# A minibinder for a Bacteroidales lipocalin-like protein

The starting design is a helical minibinder of 66 residues that rests against strands and loops of its target, a lipocalin-like domain-containing protein from Bacteroidales.

Starting design: DEDREFLEQIIEPPAMMVVGDEDKAKELTEDFLEWVIETTGMSPEELFGRISLLKEKFQEYVDLIQ

Target: MNFKGSHVLLLFFLSNLLFLSCSDDKDILKLDAESLKQTSWSGQHIESYNGGENVLYSEVGIIFYTTETGRYDLKYETDVDPSITEFEYFVDGKLLFIKNNISLGGYWLLIEKSKDKMVLEQSSGGEYSYKATLILERRH

This is the structural model for those sequences.
Amino acid sequence: MNFKGSHVLLLFFLSNLLFLSCSDDKDILKLDAESLKQTSWSGQHIESYNGGENVLYSEVGIIFYTTETGRYDLKYETDVDPSITEFEYFVDGKLLFIKNNISLGGYWLLIEKSKDKMVLEQSSGGEYSYKATLILERRH
Amino acid sequence: DEDREFLEQIIEPPAMMVVGDEDKAKELTEDFLEWVIETTGMSPEELFGRISLLKEKFQEYVDLIQ
């Protein structure tokens, strides 16, 4: 984990944990593993390196199999074949953690959500060093 | 070269997630790139054409050294 990025995500994560004891009347920007399981998503994965100097685009598919496991595939423009990765995950409020050291691994912050769309964001070393965005649509 | 430098930029963030230290992440990145070039026989230019493969190999390398 990136110490600087982990500090920001950790503090946000801890704040959400503290709020778990509070009443949750109308929380529309929230992840729920029971709602995610057995769902399939596709879209774009956008990675910005070195403060935006280099940007990579990949096509992404994510299947949440259970409340704790899933699979994603990524295909960059130059790839012949997509990569496929099985993963373990958990959610907590707006946070999605994918247990993986590469690609979609790490902490993702949900920043937009509707019936059939989700947008999540990840950063390391502050918002200008490395940033990744997942723009996902529900597959039916 | 420019291809190798870009590969370093791609690998440094996940390397930082593994080791949690900036200097060690750069070291891990360089050690990995040396290993993957030797193991696959692919040049930095060829690896840049196969970014998904590069990332899969990085996970493989991390598993080997843990």

On the binder's helix 1, Phe6, Ile10, Pro13 and Pro14 cover a patch that includes target Tyr49, Leu56, Ile102 and Tyr130. The backbone of helix 3 hydrogen-bonds to target Thr78. On helix 4, Ile51 and Ser52 hold target Asp79, Lys55 pairs with target Glu47, and Phe58 meets target Ile102.

All structures and effects here come from comparing computed models, not from measurement. Each mutant is made from, and judged against, the best design so far, called the baseline.

## Along helices 1 and 4

Q: Does Q9F/K55R do anything to binding at all?

A: Yes, it is predicted to weaken it, so the baseline stays. In the baseline, binder Gln9 hydrogen-bonds to target Asn54, while binder Lys55 makes a salt bridge with target Glu47 and a hydrogen bond to target Tyr76. The mutant cannot be placed reliably on the target, and neither mutation can be blamed alone.

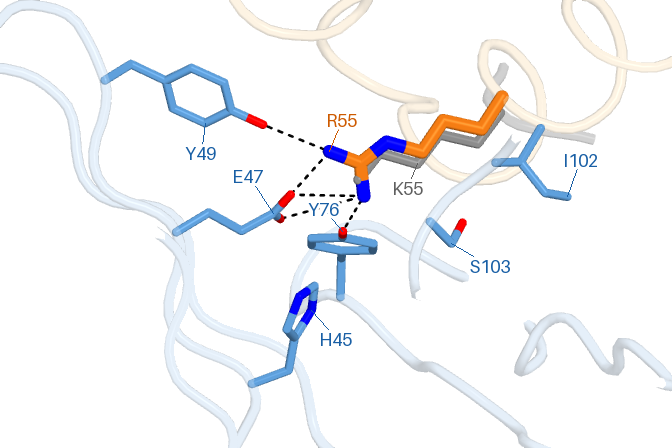
K55R, with the old side chain in gray, the new one in orange, and target residues including Glu47 and Tyr76 in blue. The close-ups each come from a single predicted structure, whose polar contacts are dashed; the discussion ignores those that don't recur across predictions.

Q: Weaker or stronger: the binder with F58W?

A: Neither, in the prediction, and Phe58 stays. Phenylalanine packs against target Ile102, whereas the larger tryptophan only grazes Ile102 and its neighbour Asn101. Binder Ile51 also loses contact with target Leu56. The extra ring area appears to buy nothing.

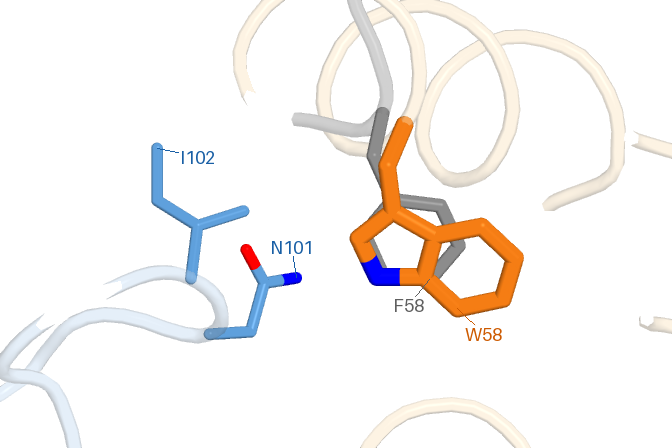
F58W beside target Asn101 and Ile102.

Q: How is the thermodynamic favourability of binding affected by M17F/K55V?

A: It is predicted to fall steeply, and the pair is dropped. Binder Met17 only brushes target Gly105 and Gly106 beforehand, and the mutant has no trustworthy pose. Valine cannot supply the salt bridge or hydrogen bond of binder Lys55, which is a plausible cause, though a rigid ring at position 17 could also contribute.

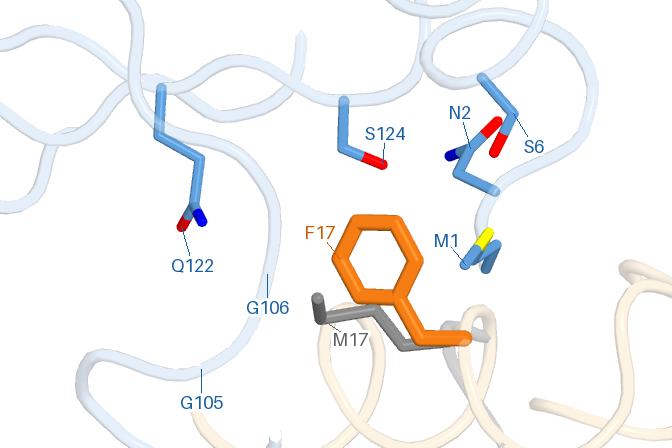
M17F, laid onto the baseline's pose, near target Gly105, Gly106, Gln122 and Ser124.

## Helix 1 and the target's tyrosines

Q: Does E12F make this a better binder?

A: Yes, it is predicted to, and Phe12 joins the baseline. The glutamate has no steady partner, but phenylalanine lies against target Tyr128, and binder Phe6 and Gln9 gain packing with target Tyr49. Covering a loop tyrosine with another aromatic ring probably outweighs binder Pro13's lost contact with Tyr49.

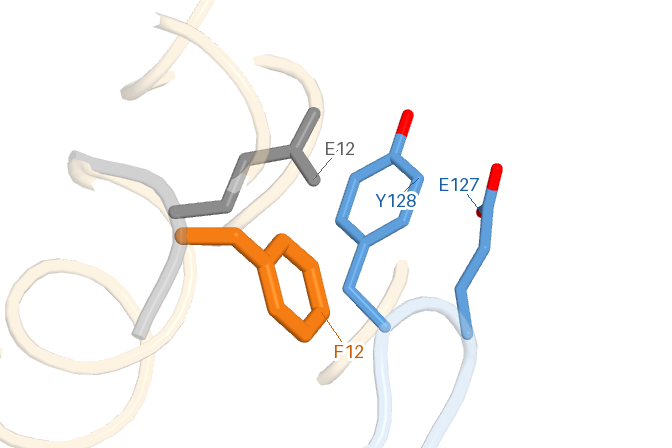
E12F beside target Glu127 and Tyr128.

Q: What verdict would you give Q9M for binding the target?

A: Favourable; predicted binding goes up, and Met9 is carried forward. Glutamine touches target Tyr49, Asn50 and Tyr128 and hydrogen-bonds to Asn54. Methionine gives up that bond and packs against Tyr49, Asn54 and Tyr128, suggesting that a flexible nonpolar chain suits these rings. Nearby, binder Pro13 regains target Tyr49 while binder Phe6 and Ile10 lose it.

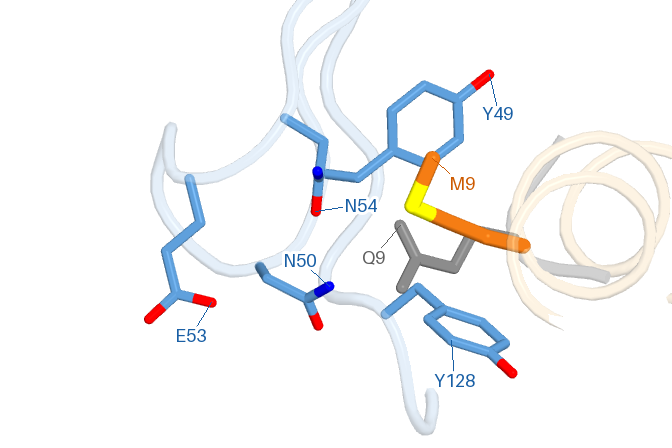
Q9M among target Tyr49, Asn50, Asn54 and Tyr128.

Q: Does I10V do anything to binding?

A: Not really; it is modelled as neutral, and Ile10 stays. Isoleucine rests on target Leu56, while valine, one carbon smaller, only skims target Leu56 and Tyr49. Looser packing seems tolerable here.

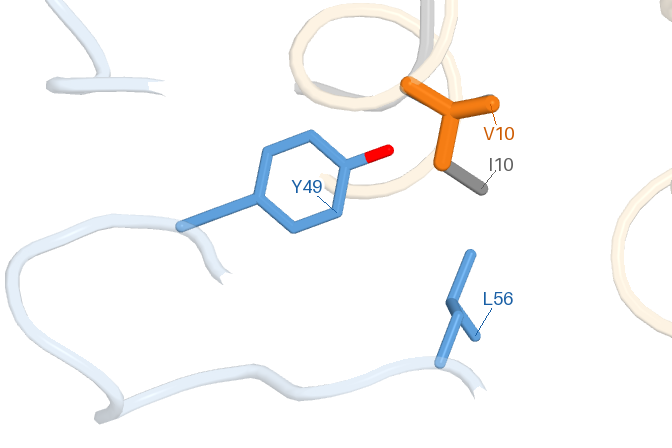
I10V beside target Tyr49 and Leu56.

Q: Is the binder weaker or stronger with F6M/F48L?

A: Stronger, by prediction, and both mutations enter the baseline. Binder Phe6 by now has no steady contact, and methionine just reaches target Asn54. On helix 3, position 48 touches target Thr78 lightly with either side chain. Binder Gln59 loses its hold on target Asn101. These contacts do not explain the gain, and neither mutation can take the credit alone.

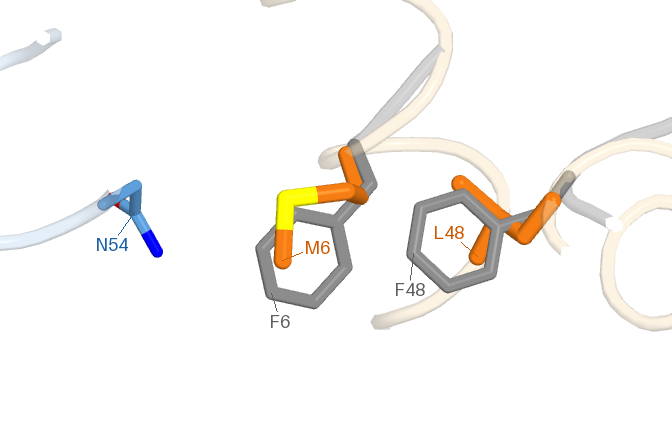
F6M/F48L, shown with target Asn54.

Q: How does E8D affect the favourability of binding?

A: It is computed to be unaffected, so Glu8 remains. Both acidic side chains only graze target Tyr128, so shortening this one presumably disturbs little.

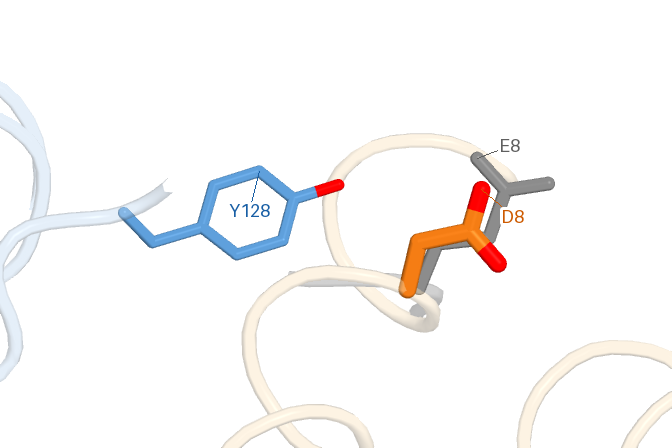
E8D beside target Tyr128.

## Around target Ile102 and Tyr76

Q: Does F58L improve this binder?

A: Yes, predicted binding improves, and Leu58 is kept. Leucine packs against target Ile102 just as phenylalanine does, but binder Lys55 now reaches Ile102 too, and binder Gln59 hydrogen-bonds to that residue's backbone. The smaller side chain may let helix 4 settle against this loop.

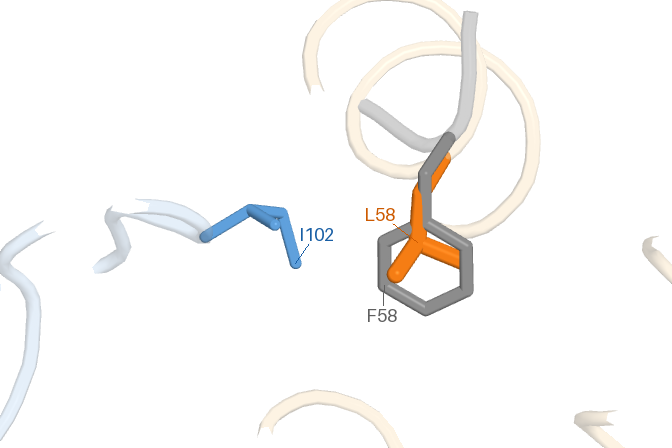
F58L beside target Ile102.

Q: What is the verdict on V18A/L58Y?

A: Unfavourable; modelled binding goes down, and the baseline stands. Alanine loses binder Val18's faint touch on target Ile102. Tyrosine still packs there, but binder Gln59 shifts from Ile102 to target Asn101. Restoring a ring at position 58 may undo the closer fit, though the alanine's share cannot be separated.

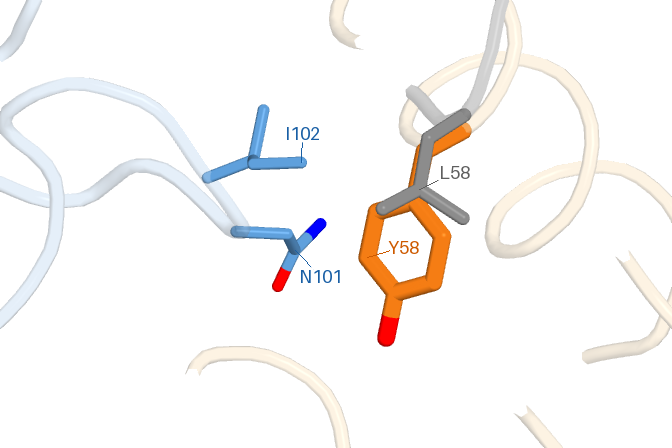
L58Y beside target Asn101 and Ile102.

Q: Does I51L change binding at all?

A: Not really; the prediction is neutral, and Ile51 stays. Leucine preserves both the packing against target Leu56 and Tyr76 and the backbone hydrogen bond to target Asp79. Either branched hydrophobic side chain seems to fit.

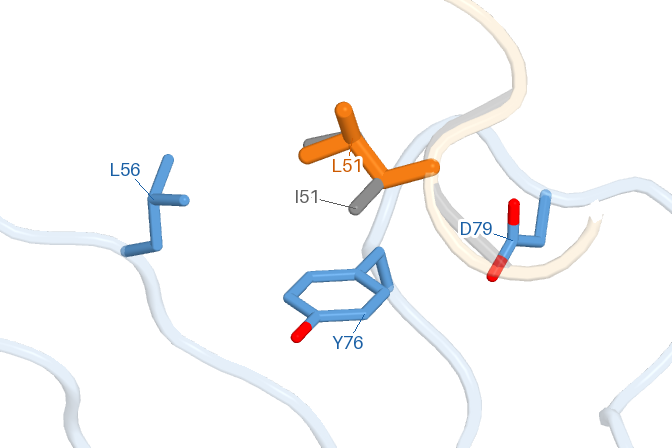
I51L among target Leu56, Tyr76 and Asp79.

Q: Weaker or stronger: the binder with I51E?

A: Far weaker, in the prediction, so it is discarded. Glutamate still touches target Tyr76 and adds a hydrogen bond to target Thr78, but it leaves target Leu56. The backbone bonds from binder positions 51 and 52 to target Asp79 also disappear. A negative charge probably sits badly on a nonpolar patch beside an aspartate.

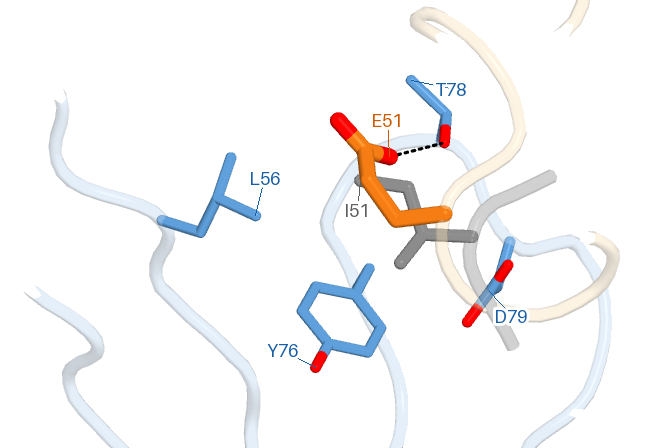
I51E among target Leu56, Tyr76, Thr78 and Asp79.

Q: What does Q59R do to the favourability of binding?

A: It is predicted to stay about the same, and Gln59 remains. Arginine keeps the packing against target Ile102 and moves the hydrogen bond from that residue's backbone to the backbone of target Asn100, apparently an even trade.

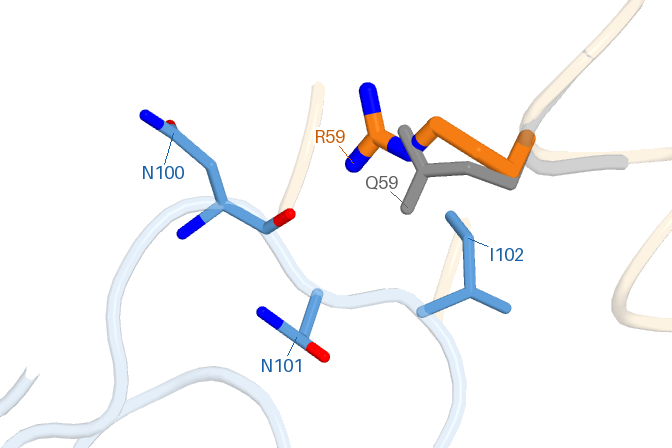
Q59R beside target Asn100, Asn101 and Ile102.

Q: Does V18F make this a better binder?

A: No, it is modelled as no different, so Val18 stays. Valine brushes target Ile102, while phenylalanine, despite its size, finds no steady partner. Hydrophobic bulk seems of little use unless it reaches the target.

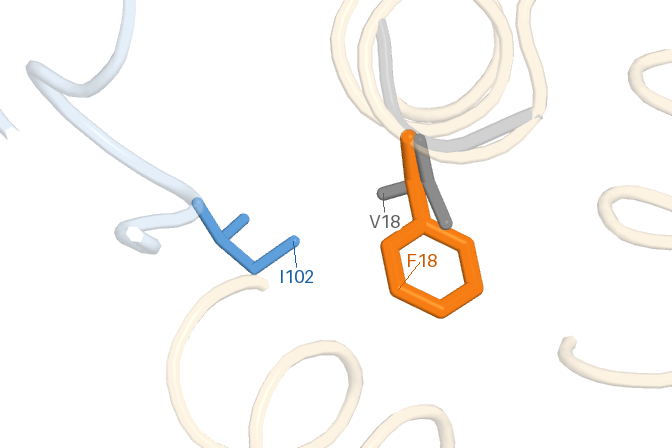
V18F, shown with target Ile102.

Q: What verdict would you give K55H?

A: Unfavourable; predicted binding drops, and Lys55 is retained. Histidine packs against target Tyr76 and hydrogen-bonds to target Ser103, but loses the salt bridge to target Glu47, the hydrogen bond to Tyr76 and the contact with target Ile102. Being shorter and mostly uncharged, it likely cannot replace lysine's long, positive side chain.

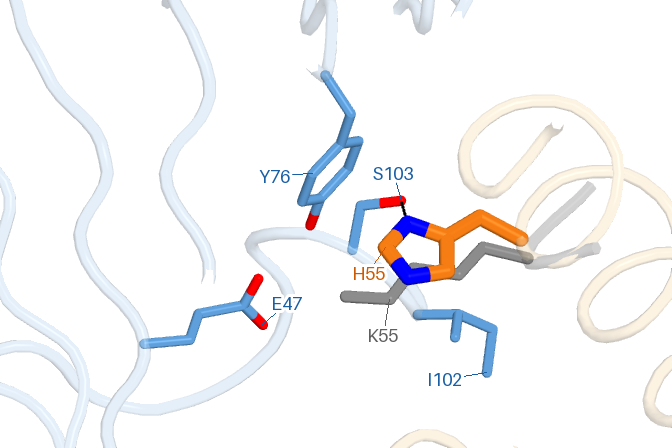
K55H among target Glu47, Tyr76, Ile102 and Ser103.

Q: Does I51M have any effect on binding?

A: Yes, it is expected to weaken it, and Ile51 stays. Methionine keeps target Tyr76 but loses target Leu56 and the backbone bond to target Asp79, while binder Lys55 slips off target Ile102. Since leucine is tolerated here, shape appears to matter as well as hydrophobicity.

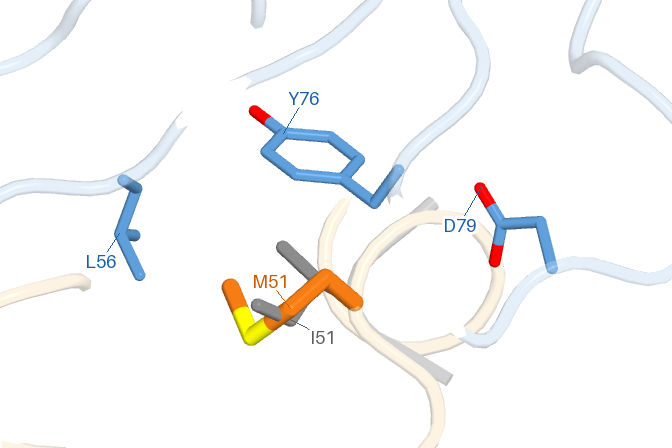
I51M among target Leu56, Tyr76 and Asp79.

## The whole interface

The best design carries F6M/Q9M/E12F/F48L/F58L and is predicted to bind far better than the start, with a confidently modelled interface.

Final design: DEDREMLEMIIFPPAMMVVGDEDKAKELTEDFLEWVIETTGMSPEELLGRISLLKEKLQEYVDLIQ

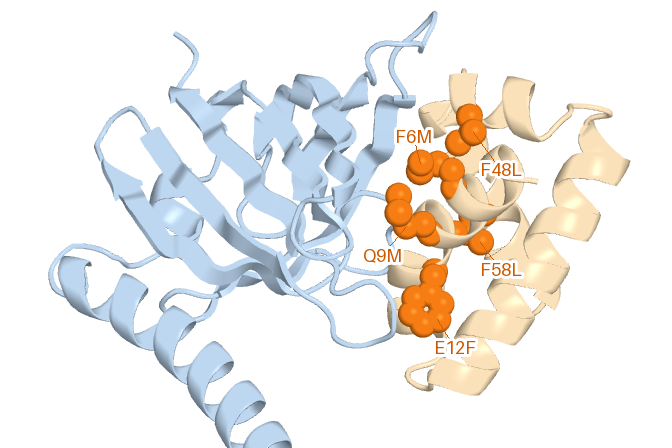
The final complex, with the target in pale blue, the binder in pale orange, and side chains that differ from the start as orange spheres.

On helix 1, the predictions favour nonpolar cover for the target's tyrosines: methionine at position 9 against Tyr49 and Tyr128, and phenylalanine at 12 against Tyr128. Binder Pro13 and Pro14 extend this surface, although neither is varied.

On helix 4, they favour isoleucine or leucine at 51, with the backbone there and at Ser52 bonded to target Asp79. Position 55 does best with lysine reaching target Glu47, and position 58 with a compact leucine against target Ile102. Position 59 accepts glutamine or arginine, either of which bonds to the target's loop backbone.

The predictions argue against glutamate or methionine at 51 and against replacing Lys55, since every mutant lacking it fares worse, though only histidine is tested alone. They show no reward for larger rings at binder positions 18 or 58.